# Engineering a nanobody against a tetratricopeptide repeat protein

The target is a tetratricopeptide repeat protein from Thermoprotei, possibly one domain of a longer chain.

Target sequence: MEKNESLEEVKQLIDQGKTYYTEGKYSKAEIMYKQALEILKKKYGEHPDVVMVLKKLGLVYEDQGKHFDAENAYKQAQEILRKYSRSGSS

The site is a largely helical surface where acidic side chains lie beside aliphatic and aromatic ones. The binder is a nanobody (VHH).

Starting sequence: DVQLVESGGGVVQPGGSLRLSCVASGYDVSNYRNGWYRQAPGKEREKVAHIKSGGRANYADSAKGRFTISRDESKNTVYLQMNSLRPEDTAAYYCRALDLSGFKIYWGQGTLVTVSS

Computed backbone of the complex, before any changes:
């Protein structure tokens, strides 16, 4: 099956994004995380890994001063998390 | 409940200084990402600075070298020290707390800063 190749590509993009983020190269980090997010959403939909990448992308947007883009990323992540926690009480 | 109360705004001359305070309740400031944002009339709200739970700070280009974000965990308070103020810094300043585990954002009501001669 070809899932391992797609997940390996996502892992590489996330690792590249982390490196760029650590170096303060926020525009490059954004590109890497967006590419990873696109692959995850296309192949897996609202998968938990989408939440992790949305978190990273939101943090990149904040460090770029892109307030609305960051909030949008967090809102998307919150909506996916809500599906995981919809019982909420026990 | 999370609540954020800003204070320290006012009217100041160009070149002056102000220290904004954001007293938090309902969480420990060391556990969330805390930040200061501002909105000038007719403009979008923009980040000024944030401080991560680990204590590292990040600044907008417009704030670098003039503003300092800090926190005092014993008072559960986040500060923005603003030096060398310019008319372009005139805005409502808002404290924000971000819970990264639940992706919840909390805003204060804002404090007005006016820089004019």
């Amino acid at each position: 099956m070809e899932k391992n190749e797609s997940l390996e590509e996502v892992k590489q993009l996330i690792d590249q994004g982390k490196t760029y983020y650590t170096e303060g190269k926020y525009s490059k980090a954004e590109i890497m995380y967006k590419q990873a997010l696109e692959i995850l959403k296309k192949k897996y939909g609202e998968h938990p890994d989408v939440v992790m990448v949305l978190k990273k992308l939101g943090l990149v947007y904040e460090d770029q001063g892109k307030h609305f883009d960051a909030e949008n990323a967090y809102k998307q992540a919150q909506e996916i998390l809500r599906k995981y926690s919809r019982s909420g009480s026990s | 409940d999370v609540q954020l109360v800003e204070s320290g705004g006012g009217v100041v001359q160009p070149g002056g200084s102000l220290r904004l305070s954001c007293v938090a309740s309902g969480y420990d400031v060391s556990n969330y990402r805390n930040g200061w944002y501002r909105q000038a009339p007719g403009k979008e709200r923009e980040k000024v600075a944030h401080i991560k739970s680990g204590g590292r700070a990040n600044y907008a280009d417009s704030a670098k070298g003039r503003f300092t974000i800090s926190r005092d965990e014993s008072k559960n308070t986040v500060y923005l020290q603003m030096n060398s103020l310019r008319p372009e810094d005139t805005a409502a300043y808002y404290c924000r707390a971000l819970d990264l585990s639940g992706f919840k954002i909390y805003w204060g009501q804002g404090t007005l800063v006016t820089v004019s001669s």

All structures and binding changes here are computed predictions, not laboratory measurements. Residues are numbered sequentially along each chain rather than by an antibody scheme.

In the starting model, the binder's R33 (CDR1) and R96 (CDR3) form salt bridges with target E62. In the framework, K47 pairs with target D63 and Y37 rests against target H67. CDR3 residues L98, L100, F103 and I105 gather around target Y74.

Every mutation is in the binder. Each variant is built on and compared with the template, the best design so far.

## 1. L98Y

L98Y, in CDR3, scores below the starting design. Leucine lies against target Y74, whereas the tyrosine variant cannot be placed reliably on the target. A large, rigid ring may fit this space poorly.

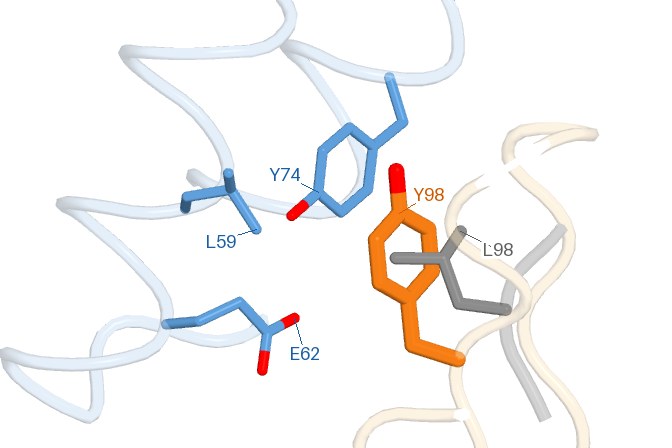
L98Y near target L59, E62 and Y74, with the old side chain gray, the new one orange and target residues blue. Throughout, dashed lines are the polar contacts of just the one model drawn; some don't hold up in repeat predictions, and the text doesn't count them.

## 2. R33K

The CDR1 mutation R33K also scores below the template. Arginine forms a salt bridge with target E62; with lysine, the predicted complex is uncertain. Both are positive, so charge alone seems not to account for arginine's contribution.

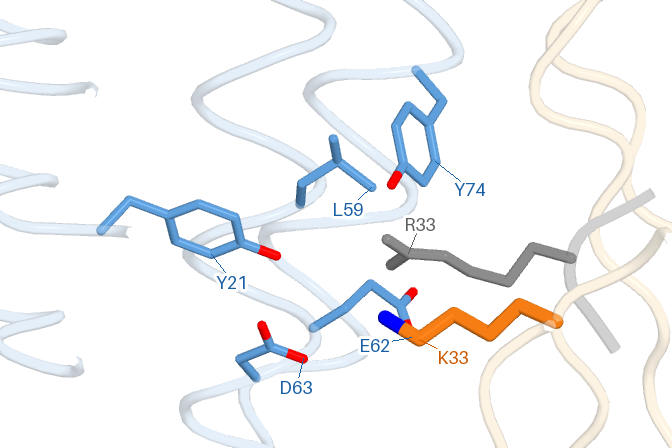
R33K among target Y21, L59, E62, D63 and Y74.

## 3. L98R+K104H

Changing CDR3 by L98R+K104H gives a score below the template's. Beforehand, L98 contacts target Y74 and K104 only grazes target Q78. The variant has no dependable binding geometry, and the effects of its mutations cannot be separated.

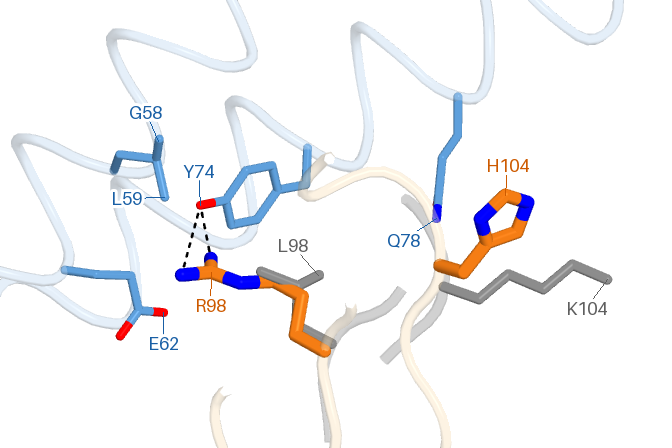
L98R+K104H with target L59, E62, Y74 and Q78.

## 4. K52F+F103I

K52F+F103I comes in below the template. K52, in CDR2, just brushes target Y21, while F103 spreads across target V51, K55, Y74, A77, Q78 and L81. Losing that ring is a plausible cost, but the new complex is unresolved and K52F may also contribute.

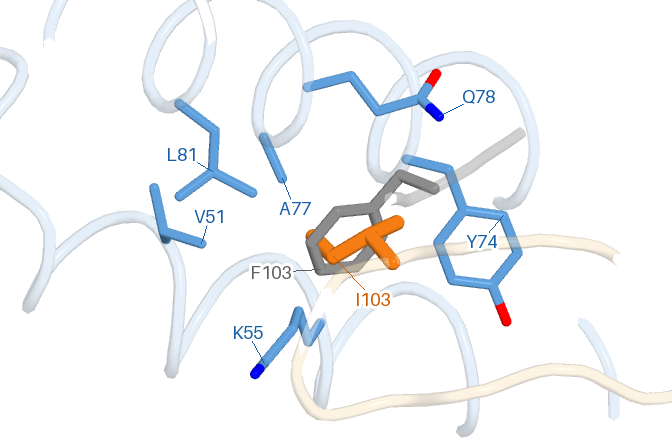
F103I beside target V51, K55, Y74, A77, Q78 and L81.

## 5. F103Y+I105L

With F103Y+I105L, the design scores below the template. One mutation adds a hydroxyl to the ring lying along target K55 and Y74; the other moves a branch in the side chain touching target E71 and Y74. No reliable model shows which matters, and the starting design remains the template.

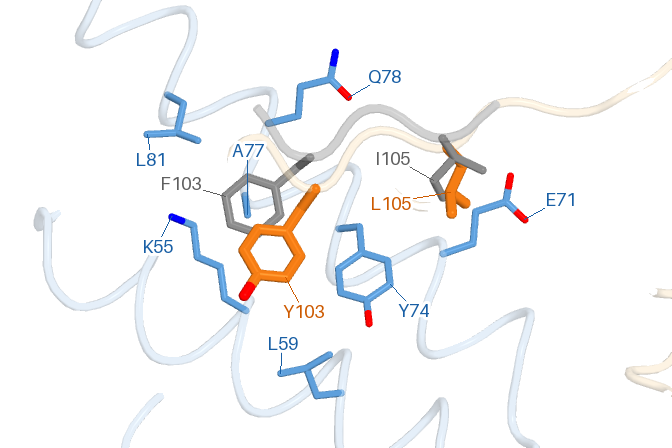
F103Y+I105L with target K55, E71, Y74 and Q78.

## 6. I105V

I105V scores above the template. Valine, one carbon smaller, keeps this CDR3 position against target E71 and Y74. Elsewhere, binder K47 gains a hydrogen bond to the backbone of target D63 and contact with target G65, and binder H50 meets D63. Binder F103 loses touch with target V51 and A77.

These scattered changes suggest that the smaller side chain lets the nanobody settle differently. I105V is carried forward.

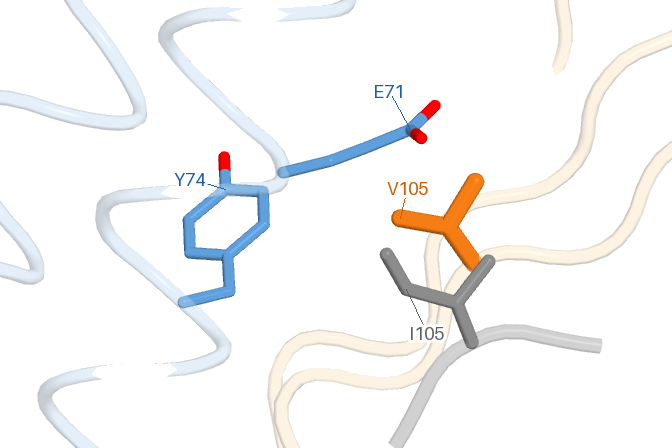
I105V next to target E71 and Y74.

## 7. F103I

On its own, F103I scores far below the new template. The phenyl ring rests against target K55 and Y74, and without it no convincing complex is predicted. Branched isoleucine probably cannot replace a flat face suited to a lysine's carbon chain and a tyrosine ring.

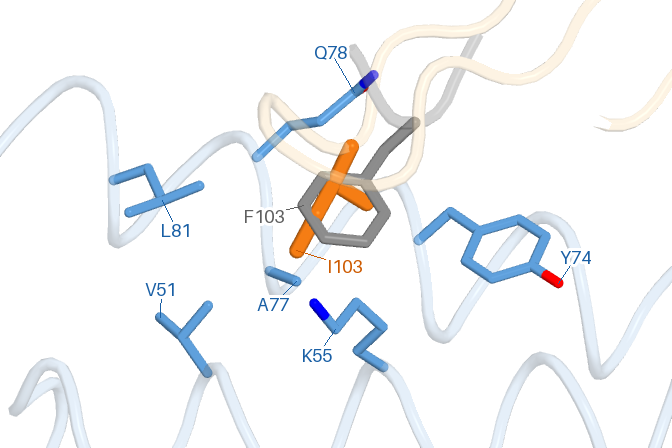
F103I amid target V51, K55, Y74, A77, Q78 and L81.

## 8. R33K

R33K, now in the presence of V105, scores below the template. Here arginine pairs with target D63, and lysine makes the same salt bridge, so the contacts do not explain the drop.

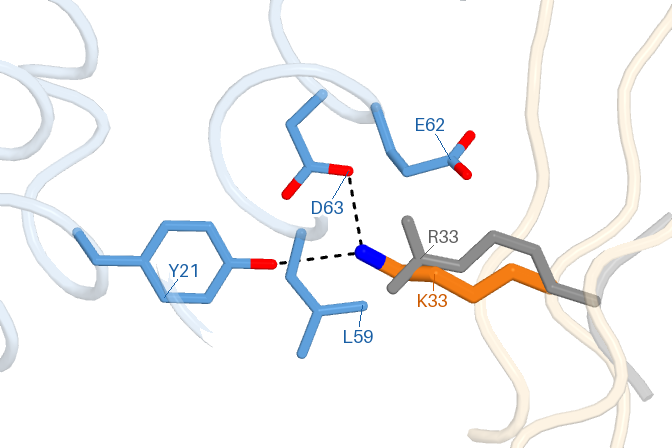
R33K near target Y21, L59, E62 and D63.

## 9. R33W

R33W lifts the score above the template's. The salt bridge to target D63 gives way to packing against target L59 and E62. Binder K47 also gains a hydrogen bond to the backbone of E62, and binder H50 comes into contact with that glutamate.

Tryptophan and arginine both end in flat groups, which lysine lacks, so a broad surface may matter more here than charge. The template now carries R33W+I105V.

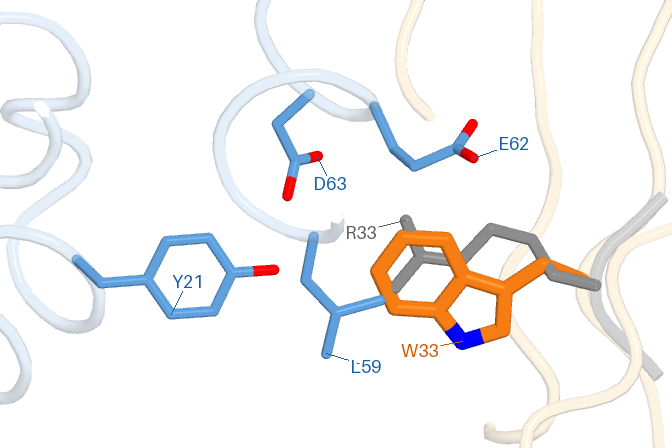
R33W with target Y21, L59, E62 and D63.

## 10. R96K

R96K, in CDR3, falls far below the template. Lysine retains arginine's salt bridges with target E62 and E71, but the surroundings shift. Binder H50 and L98 lose contact with E62, while binder Y37 gains a hydrogen bond to it and F103 reaches target V51 and A77.

Arginine's wide guanidinium group may hold the glutamates in an arrangement that suits the neighboring packing.

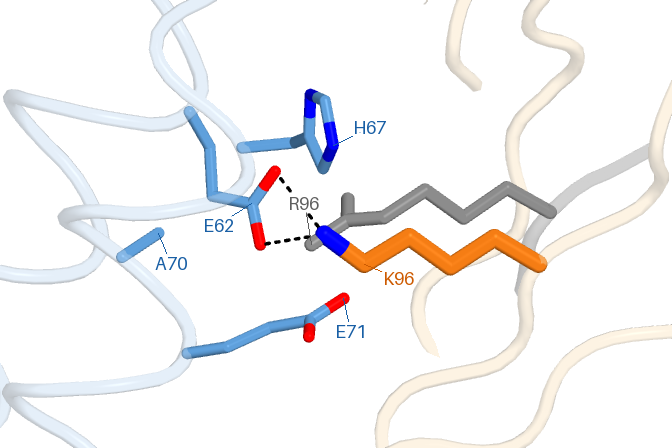
R96K among target E62, H67, A70 and E71.

## 11. F103I

Made alongside W33, F103I scores below the template. Isoleucine preserves contact with target K55 and Y74 and the backbone hydrogen bond to target Q78, but misses target L59, which phenylalanine now touches. The ring's longer reach appears useful.

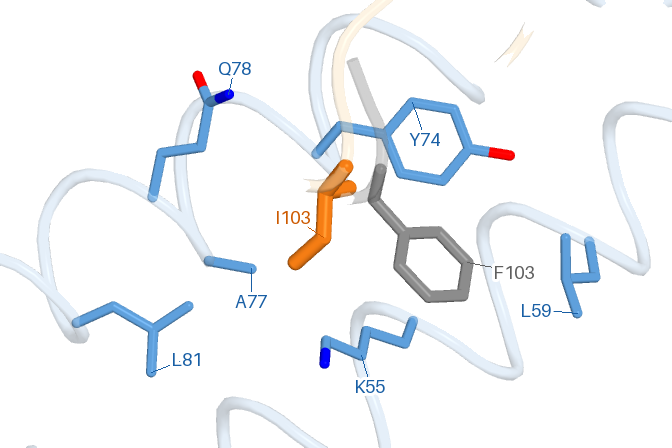
F103I beside target K55, L59, Y74 and Q78.

## 12. L98I

L98I scores about level with the template. Either isomer sits against target E62 and Y74. Binder L100 gains contact with target L59 and Y74, and F103 with target V51, yet the extra packing brings no clear advantage. L98 stays.

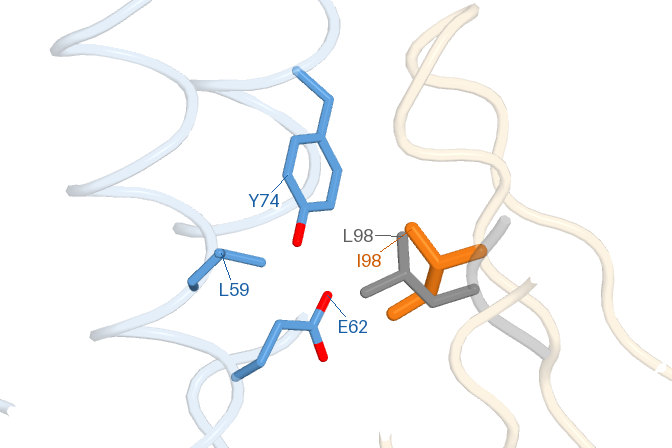
L98I near target L59, E62 and Y74.

## 13. L98R

L98R alone lands far below the template. Leucine nestles against target E62 and Y74, while the arginine variant has no trustworthy placement. Despite the nearby glutamate, a long, charged side chain may be hard to accommodate, especially as binder R96 already pairs with E62.

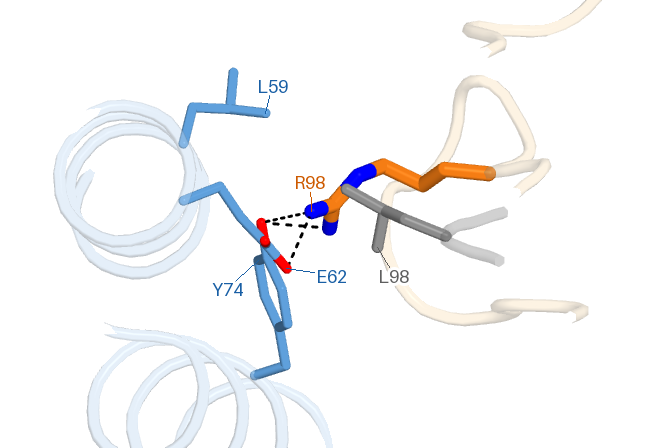
L98R with target L59, E62 and Y74.

## 14. R96L+L98I

The combination R96L+L98I scores far below the template, and its contacts cannot be assigned. Leucine cannot form the salt bridges that R96 makes with target E62 and E71. Because L98I alone is roughly neutral on this template, R96L is the likely cause.

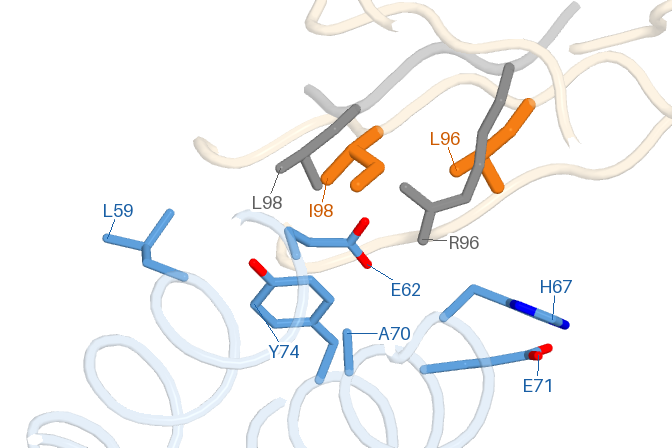
R96L+L98I among target L59, E62, H67, E71 and Y74.

## 15. L98V

L98V leaves the score essentially unchanged. Valine touches target Y74 but no longer E62, and framework R45 loses contact with target H67. Meanwhile, binder L100 meets target L59 and Y74, and F103 meets target V51. Position 98 seems tolerant of branched aliphatic residues, and the template keeps leucine.

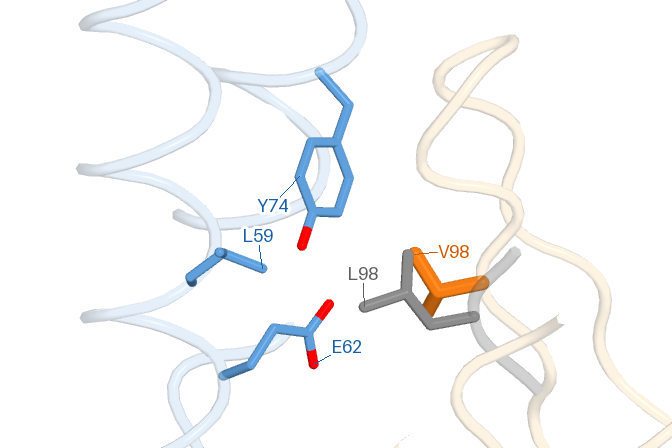
L98V beside target L59, E62 and Y74.

## 16. R96P

R96P drops the score far below the template's. Proline has no charge with which to pair with target E62 and E71, and it may also distort the base of CDR3. The modelled complex is too uncertain to distinguish these effects.

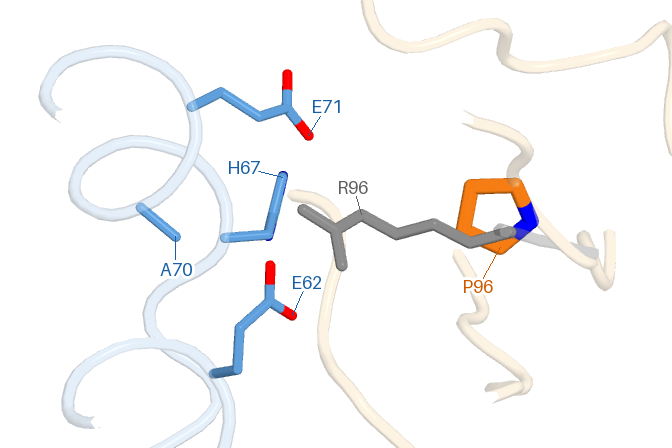
R96P laid onto the earlier design's pose, with target E62, H67, A70 and E71.

## 17. S53E+G102T

S53E+G102T scores above the template. Position 53, in CDR2, has no consistent target contact as either serine or glutamate. In CDR3, G102 makes a backbone hydrogen bond to target Q78, whereas T102 only skims that residue.

The contacts do not explain the gain. Threonine might restrain the loop, but neither mutation is tested alone. Both enter the template.

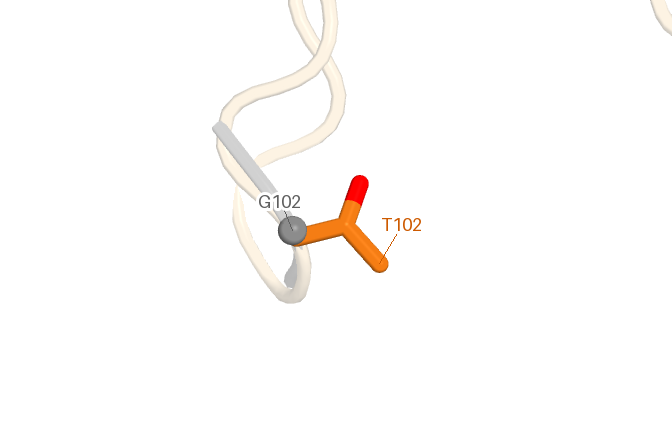
G102T, with no target residue close enough to be drawn.

## 18. H50S+R96N

H50S+R96N scores far below the updated template. H50, in CDR2, lies against target E62 and D63 and hydrogen-bonds to D63, while R96 bridges target E62 and E71. The shorter, neutral replacements yield no well-defined complex. The other R96 variants suggest that losing arginine could suffice, leaving the cost of H50S unknown.

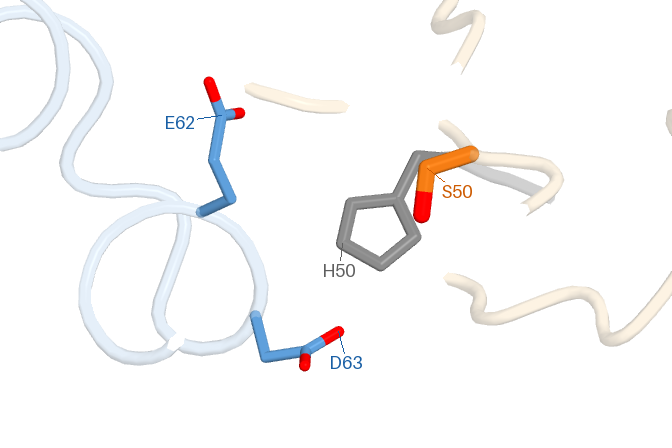
H50S next to target E62 and D63.

## 19. L98R

With E53 and T102 in place, L98R scores far below the template. Leucine still contacts target E62 and Y74, and arginine again leaves the nanobody's placement in doubt, consistent with a preference for a compact, nonpolar side chain.

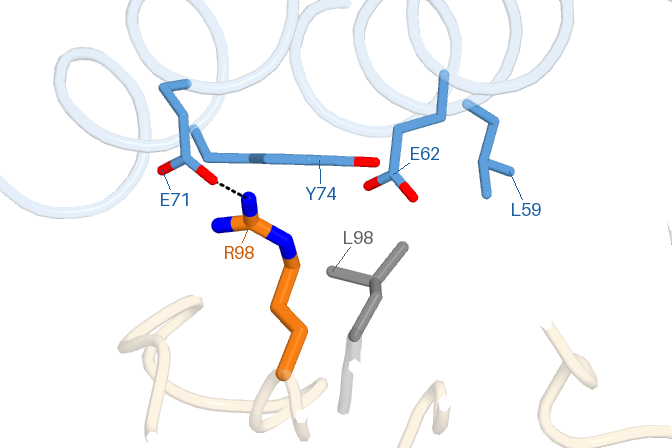
L98R near target L59, E62, E71 and Y74.

## The resulting design

The best design carries R33W+S53E+G102T+I105V. It scores far above the starting design, and its interface is predicted with confidence.

Final sequence: DVQLVESGGGVVQPGGSLRLSCVASGYDVSNYWNGWYRQAPGKEREKVAHIKEGGRANYADSAKGRFTISRDESKNTVYLQMNSLRPEDTAAYYCRALDLSTFKVYWGQGTLVTVSS

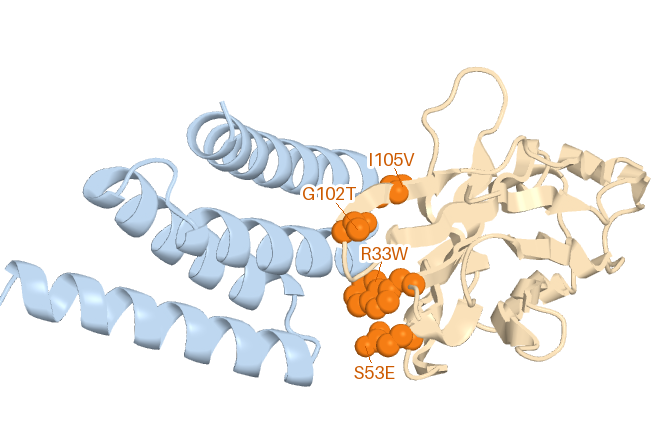
The final complex, with the target pale blue, the binder pale orange and side chains that differ from the start as orange spheres.

## What this target wants from a binder

The predictions favor arginine at binder position 96, paired with target E62 and E71. Every variant that replaces it scores far below its template, even when lysine preserves the charge.

Around this center, they favor nonpolar surfaces of particular shapes. Tryptophan at 33 covers target L59 and E62, and phenylalanine at 103 spans target K55, L59 and Y74. Against Y74, leucine, isoleucine and valine serve about equally at 98, while valine is preferred to isoleucine at 105. E53 and T102 are favored as a pair, for reasons that remain unclear.

In the final model, binder K47, H50 and K52 make polar contacts around target D63, with K52 also hydrogen-bonding to target Y21. Framework Y37, R45 and W107 cluster against target H67. No variant isolates these residues, so their individual importance is unknown.

The predictions argue against lysine at 33, tyrosine or arginine at 98, isoleucine at 103 and, most consistently, giving up R96. On this surface, a matching charge appears to help most when the side chain's shape fits as well.